Mutations in a nanobody designed against a HigA family antidote protein

The target is a bacterial HigA family addiction module antidote protein.

Target sequence: MKKQFKNTYEPNSISPPGNTLAELLEEIGMSQKDFAKRCELPEKTINEVIEAKFSISPEIALQFQRVLGTPAEFWNSREFRYREYLACKKENEMLQKEKNCKK

Starting nanobody, numbered sequentially along the chain: QVQLVESGGGLVQAGGSLRLSCAASGFRPFFYEMAWYRQAPGKEREWVAAIDPFLDRTRYADSVKGRFTISRDNAKNTVYLQMNSLKPEDTAVYYCNVGRGFRLLPPEDYWGQGTQVTVSA

A model of the two together, with the target as the first chain:
């Protein structure tokens, strides 16, 4: 089956950190439910982080570090860069111009 | 199934350069400490370089610091060792190693088959 092509192209988009979390959980074979339990967070919160509907706070980054061993610095910096990218896109839309947003 | 395959070795004159590749399958190298080791004939295997998971911090043995660079390309699941200013003392079989991942992964080390680097005087 051939891949369906979209006409939309977003050359300077930045992936949310939730994509990395989803890949990591897949790598270790842990469900979102089990991960949420270990983090002492609602499963909905983990789902929304993965779907980029909920921000990774510094406190959540520390919970991820405690449970997974992943550096909190990694989560904090990736979340900041993603949010900075989103803010740049929103500003460009409000000013009706197109600008490369810094990665 | 974890597998590591090294390539890029060969014969080169002193002062020359080579780039070694380590193709990984069965895991994502980004989540693991990846390392290069080498073993010269009649010697014990020695550590050469490592790259940390997530933050990509690199470390080098004193004997190669400033001449060798470890890196990785996560899209290709490949780890590299760029070797510059090669010396006859760098002659060895070079091995790629996946060490400890983050906390929840098995502690078992895996090694590739090795690739020969020979540096002529």
């Amino acid at each position: 089956m051939k891949k369906q092509f979209k006409n939309t192209y977003e050359p300077n988009s930045i992936s949310p950190p939730g994509n990395t979390l989803a890949e990591l959980l897949e790598e270790i074979g842990m469900s979102q439910k089990d991960f949420a339990k270990r983090c002492e967070l609602p499963e909905k919160t983990i789902n929304e982080v993965i779907e980029a509907k909920f921000s990774i706070s510094p406190e959540i980054a520390l919970q991820f570090q405690r449970v997974l061993g992943t550096p909190a610095e990694f989560w904090n910096s990736r979340e900041f860069r993603y949010r900075e990218y989103l803010a740049c896109k929103k500003e460009n839309e409000m000013l009706q111009k197109e600008k490369n947003c810094k990665k | 199934q974890v597998q590591l395959v090294e390539s890029g070795g060969g014969l080169v004159q002193a002062g020359g350069s080579l780039r070694l590749s380590c193709a990984a399958s069965g895991f994502r190298p980004f989540f693991y400490e990846m390392a290069w080791y080498r073993q010269a004939p009649g010697k014990e295997r020695e550590w050469v370089a490592a790259i940390d998971p997530f933050l990509d911090r690199t470390r080098y043995a004193d004997s190669v610091k400033g001449r060798f660079t470890i890196s990785r390309d996560n899209a290709k699941n490949t780890v590299y060792l760029q070797m510059n200013s090669l010396k006859p003392e760098d002659t060895a079989v070079y091995y790629c190693n996946v060490g400890r991942g983050f906390r929840l992964l098995p502690p078992e080390d895996y090694w590739g088959q090795g690739t020969q680097v020979t540096v002529s005087a």

All structures and binding effects described here come from computation, and none has been measured.

1. The first mutant carries R28→S in CDR1 of the binder. In the starting design, which serves as the parent, R28 lies against target E23 and E27, forms salt bridges with target E26 and E27, and hydrogen-bonds to E27 through its backbone. The mutation leaves the nanobody a weaker predicted binder. S28 keeps only the backbone bond, which suggests that this acidic stretch of target helix is better served by a long, positively charged side chain.

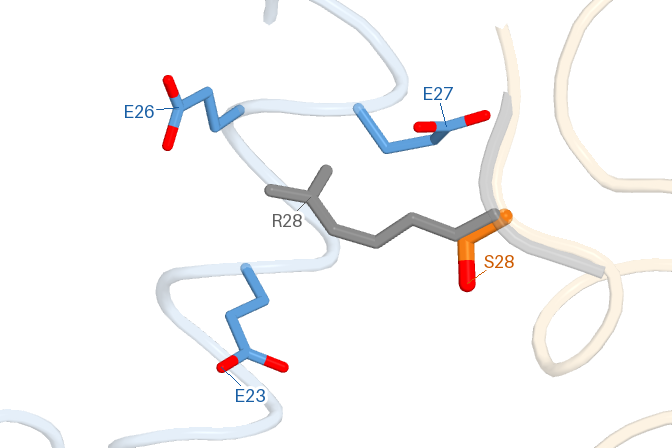
Binder R28→S, with the old side chain in gray, the new one in orange and target E23, E26 and E27 in blue. In every panel, a dashed line is a polar contact in that particular model; the discussion ignores those that don't recur across predictions.

2. Y32→H replaces a CDR1 tyrosine that rests against target E27 and forms a hydrogen bond with it. The predicted affinity of this mutant, set against the parent, comes out behind. H32 only grazes E27. Histidine can also donate a hydrogen bond, but it is shorter than tyrosine and probably cannot place its donor close enough to the glutamate.

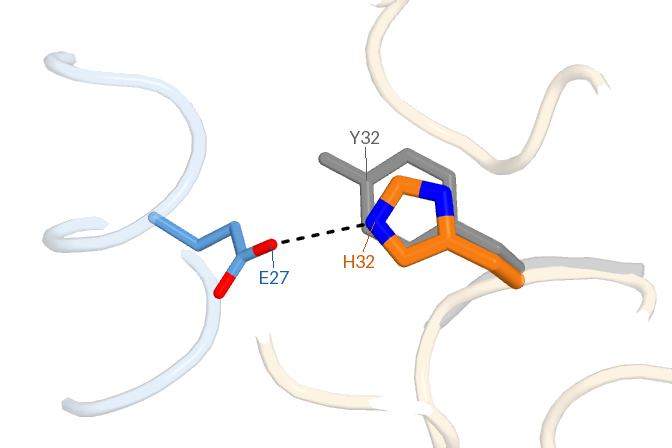
Binder Y32→H beside target E27.

3. F27→R puts a positive charge at a CDR1 position that makes only marginal contact with target E27. Binding after this mutation is predicted to be about the same, and the parent is retained. Binder R27 is as peripheral as the phenylalanine, although L104 in CDR3 gains a contact with target I28. A positive charge near the acidic helix apparently adds little when it forms no salt bridge.

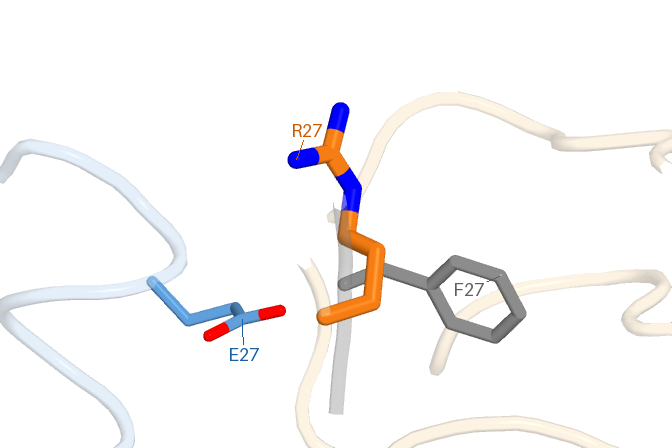
Binder F27→R near target E27.

4. L55→I alters a CDR2 leucine that lies across target P71, E73 and F74, where a loop meets a helix. The mutation leaves the nanobody a far weaker binder in the prediction. The mutant cannot be placed reliably on the target, so its contacts are unknown. Since the two residues are isomers, the likely difficulty is shape: isoleucine branches closer to the backbone and may not fit the same surface.

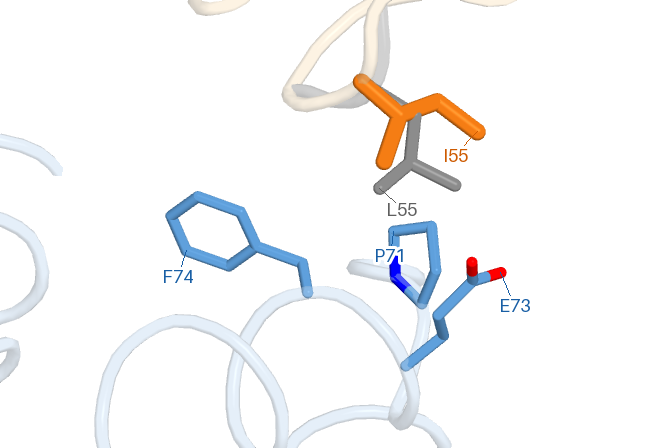
Binder L55→I with target P71, E73 and F74.

5. R28→T replaces the CDR1 arginine that engages target E23, E26 and E27. Against the parent, the computed affinity comes out behind. T28 keeps the backbone hydrogen bond to target E27 and adds another hydrogen bond to it, but the salt bridges and packing disappear, and binder Y32 no longer sits closely against E27. As with serine, a short hydroxyl side chain seems unable to make up for the reach and charge of arginine.

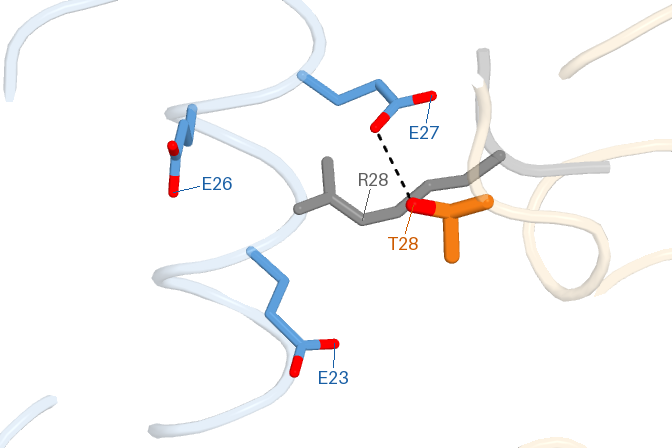
Binder R28→T with target E23, E26 and E27.

6. This mutant combines F31→Y and Y32→F in CDR1, L55→K in CDR2 and F102→M in CDR3. In the parent, F31 covers target T20, E23, L24 and E27, while Y32 bonds to target E27. L55 meets target P71, E73 and F74, and F102 meets target L24 and L68. Predicted binding after these mutations is greatly reduced. No dependable arrangement of the complex emerges. Removing the Y32 hydroxyl and charging position 55 are both plausible costs, but the effects cannot be separated.

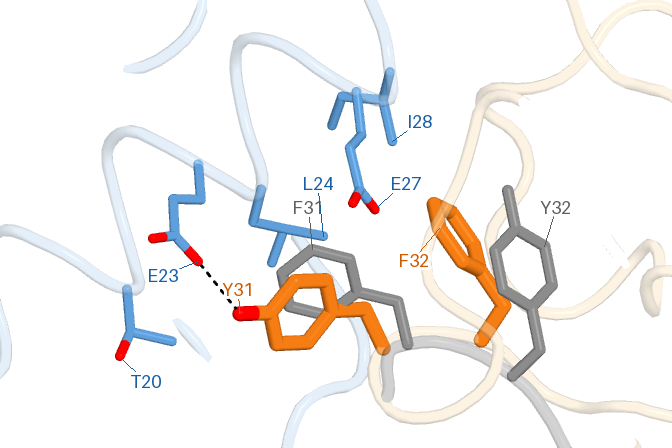
Binder F31→Y and Y32→F with target T20, E23, L24, E27 and I28.

7. R28→K, F30→Y and F31→Y in CDR1 are made together with F102→I in CDR3. In the parent, R28 pairs with target E26 and E27, F30 leans on target F74, F31 covers target T20, E23, L24 and E27, and F102 touches target L24 and L68. The combination leaves a weaker predicted binder. K28 only brushes target E27, and Y30 only brushes target F74. Y31 retains target L24 and E27, I102 retains L24 alone, and binder Y32 loses its hold on E27. Mostly conservative changes thus appear to loosen the interface at several points, though none can be singled out.

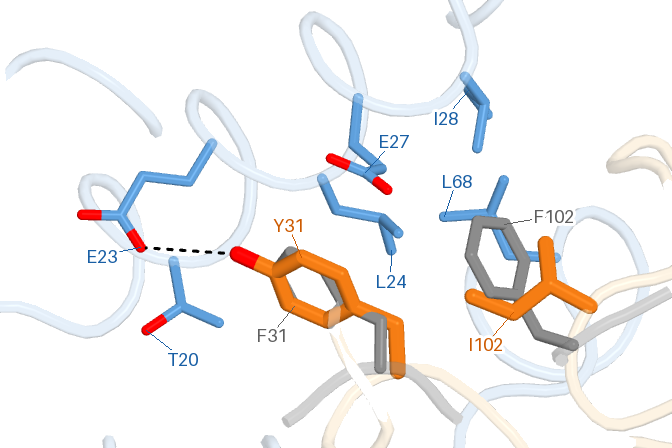
Binder F31→Y and F102→I with target T20, E23, L24, E27, I28 and L68.

8. F102→Y adds a hydroxyl to the CDR3 ring that rests on target L24 and L68. The predicted affinity comes out ahead of the parent's, and this mutant becomes the new parent. Y102 makes only light contact with target L68 and T70, so the contacts do not explain the gain. One possibility is that a partly exposed position accommodates the more polar ring better.

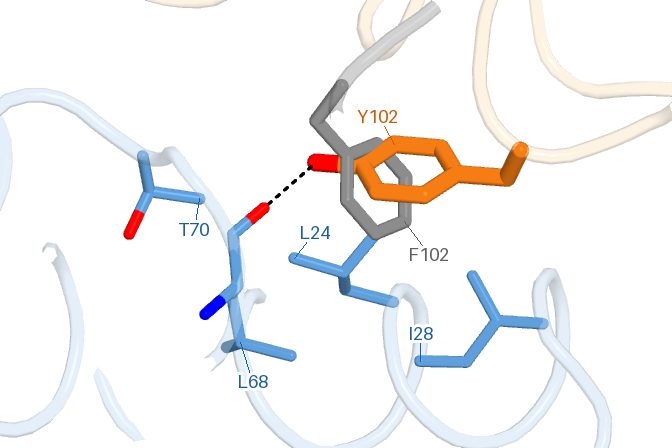
Binder F102→Y with target L24, I28, L68 and T70, the old binder superimposed on the new pose.

9. R103→P, made on the Y102 parent, replaces a CDR3 arginine that has no stable contact with the target. Binding after the mutation is predicted to fall. P103 touches target G69, and binder Y102 gains a contact with target P71, additions that do not account for the loss. Proline restricts the backbone, and its effect may depend on the sequence around it.

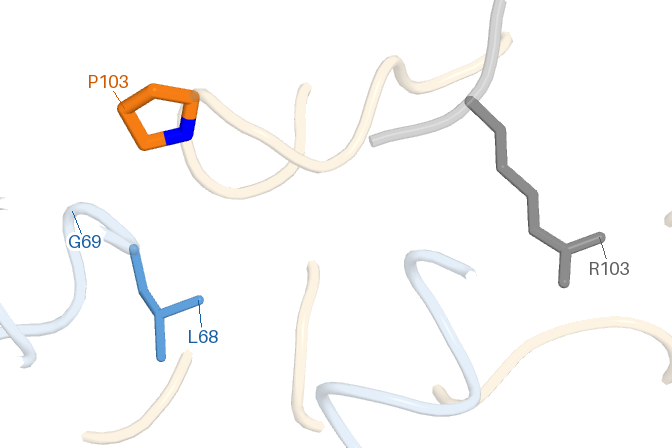
Binder R103→P with target L68 and G69, the old binder superimposed on the new pose.

10. This mutant joins P29→I and F30→S in CDR1 with R57→G in CDR2 and the reversion Y102→F in CDR3. In the parent, P29 has no lasting target contact, F30 rests on target F74, R57 forms a salt bridge with target E73, and Y102 skims target L68 and T70. The mutations leave the nanobody a much weaker modelled binder. I29, S30 and G57 hold no steady contact, and binder F31 loses target T20, while F102 settles against target L24 and T70. Losing both an aromatic contact and a salt bridge probably contributes, as may undoing the favorable tyrosine.

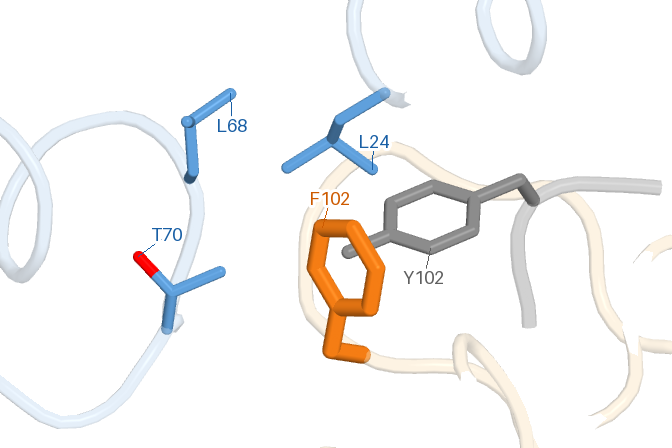
Binder Y102→F with target L24, L68 and T70, the old binder superimposed on the new pose.

11. G99→R places a large, charged side chain at a CDR3 position with no regular target contact. Set against the parent, the expected affinity comes out behind. R99 finds no partner on the target, and the binder shifts. Y102 gains packing against target L68, but R28 loses its backbone bond and packing with target E27, and F30 loses target F74. The cost appears to be indirect, with added bulk in CDR3 disturbing how CDR1 sits.

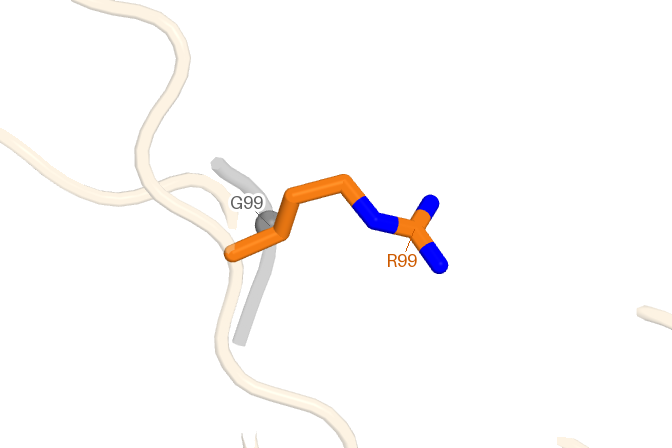
Binder G99→R, the old binder superimposed on the new pose, with no target residue near enough to draw.

12. F27→M, R28→K and Y32→N in CDR1 accompany F54→V in CDR2. In the parent, F27 grazes target E27 and Y32 bonds to it, while R28 pairs with target E26 and E27 and also bonds to the backbone of target E23. F54 lies against target L24, T70, P71 and F74. Computed binding after these mutations is sharply reduced. The position of the mutant on the target is uncertain. Shrinking two aromatic residues and replacing the arginine could weaken the polar and hydrophobic parts of the interface at once.

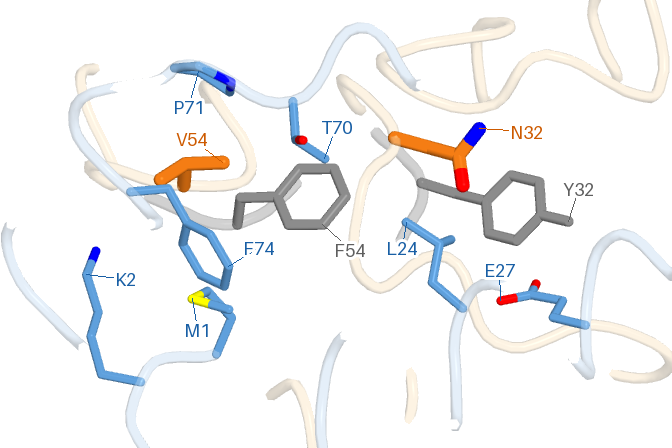
Binder F54→V and Y32→N with target residues including L24, E27, T70, P71 and F74.

13. E33→T in CDR1 is combined with R103→P, L104→G and L105→V in CDR3. None of the four residues holds a steady target contact in the current parent, although L105 touches target I28 in the starting design. The set leaves a stronger predicted binder, and all four mutations are carried forward. V105 lies against target I28, P103 lightly touches target M30, V67 and L68, and T33 and G104 make no lasting contact. Because R103→P alone is unfavorable, its context evidently matters. A flexible glycine may help the loop accommodate the proline, and removing E33 may ease repulsion from an acidic target surface, but neither idea is tested separately.

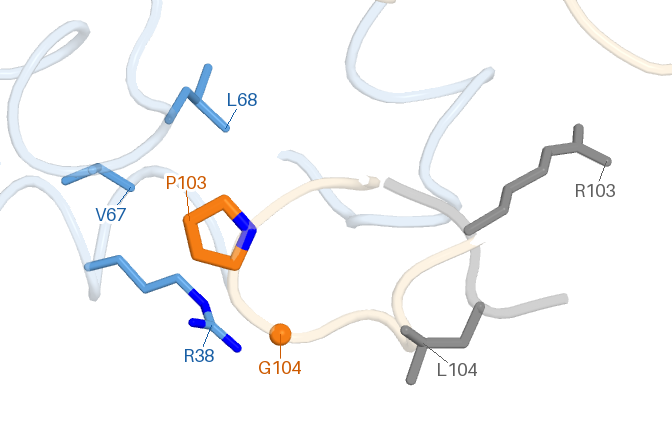
Binder R103→P and L104→G with target R38, V67 and L68, the old binder superimposed on the new pose.

14. L55→H exchanges the CDR2 leucine on target P71, E73 and F74 for a polar ring. The predicted affinity comes out far behind that of the new parent. H55 keeps P71 and F74 but loses E73, and binder R28 loses its salt bridge with target E26. Together with the isoleucine result, this suggests that the site depends on the particular shape of leucine.

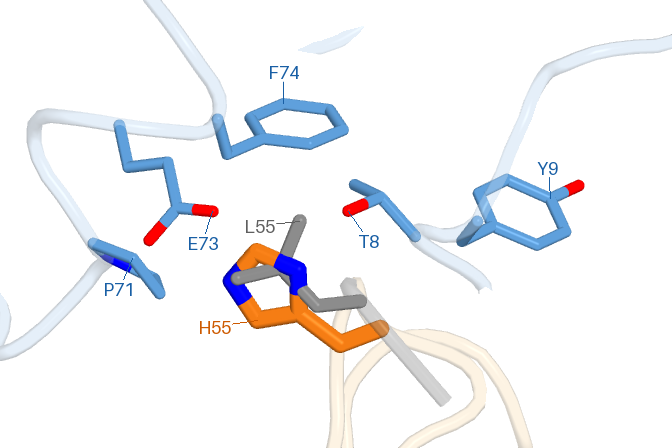
Binder L55→H with target residues including P71, E73 and F74, the old binder superimposed on the new pose.

15. This mutant carries F30→D and Y32→W in CDR1 with F54→G and L55→F in CDR2. In the parent, Y32 bonds to target E27, and the other three residues converge on target F74, with F54 also meeting target T70 and P71, and L55 meeting target P71 and E73. Binding after the mutations is predicted to drop steeply. No trustworthy model of the complex is obtained. A likely contributor is disruption of the hydrophobic cluster around target F74, which loses two rings and acquires a negative charge and a bulkier residue 55.

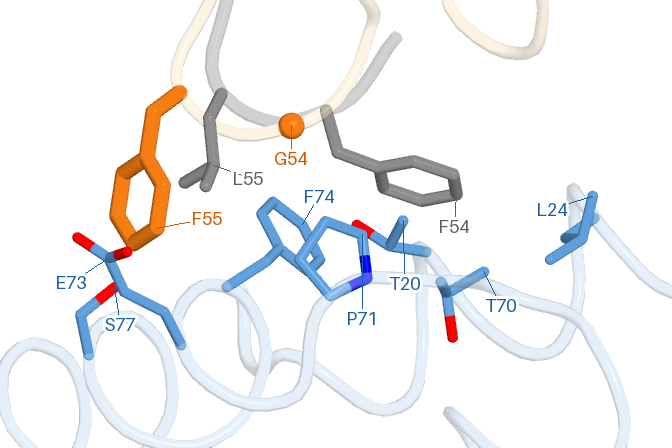
Binder F54→G and L55→F with target residues including T70, P71, E73 and F74, the mutant superimposed on the parent's pose.

16. G101→S adds a small polar side chain at a CDR3 position that has no persistent target contact. The mutation leaves the nanobody a stronger predicted binder and is kept. S101 has no persistent contact either, so direct interactions do not explain the result. Serine permits fewer backbone conformations than glycine and may help hold the loop in its bound shape.

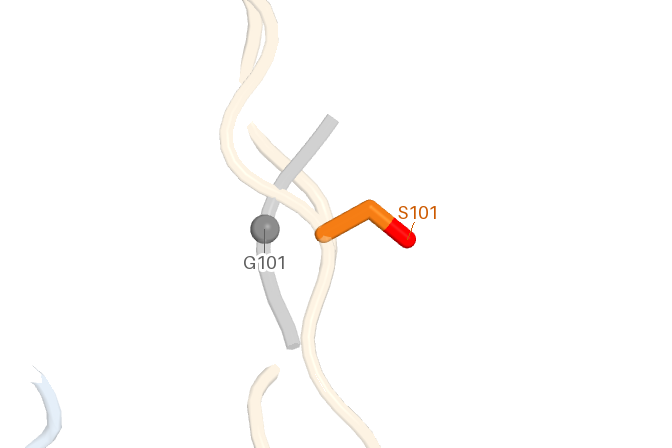
Binder G101→S, with no target residue near enough to draw.

Mutant 16 is the best design overall and is predicted to bind far better than the starting nanobody, with a confidently modelled interface. It carries E33→T, G101→S, F102→Y, R103→P, L104→G and L105→V.

Final sequence: QVQLVESGGGLVQAGGSLRLSCAASGFRPFFYTMAWYRQAPGKEREWVAAIDPFLDRTRYADSVKGRFTISRDNAKNTVYLQMNSLKPEDTAVYYCNVGRSYPGVPPEDYWGQGTQVTVSA

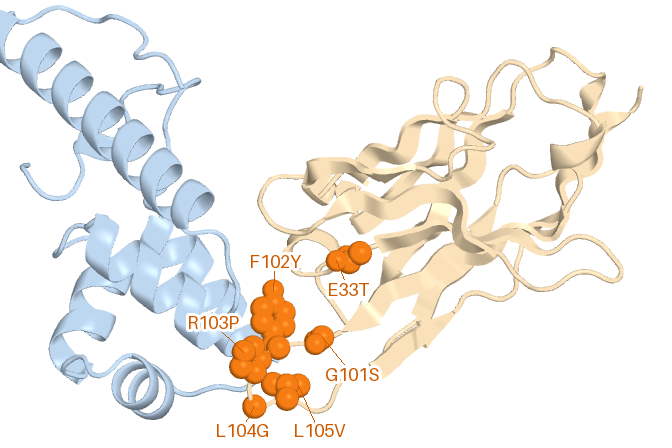
The final complex, with the target in pale blue, the binder in pale orange and side chains that differ from the start as orange spheres.

The predictions favor a binder that pairs with the target's acidic helix while covering the hydrophobic surface beside it. In CDR1, this means an arginine at 28 to reach target E26 and E27, a tyrosine at 32 to bond to E27, and a phenylalanine at 31 over target T20, E23, L24 and E27. Around target P71 and F74, the favored arrangement is a cluster of binder F30, F54 and L55, flanked by R57 paired with target E73. Single mutations support the preferences at 28, 32 and especially 55, whereas those at 30, 31, 54 and 57 rest on contacts and combined mutations.

The predicted gains come mainly with changes to CDR3. In the final model, Y102 lies on target L24 and I28, P103 on target L68 and V105 on target I28, supported perhaps by the small residues at 101 and 104. The predictions disfavor short neutral residues at binder position 28, histidine at 32, isoleucine or histidine at 55, arginine at 99, and proline at 103 introduced on its own.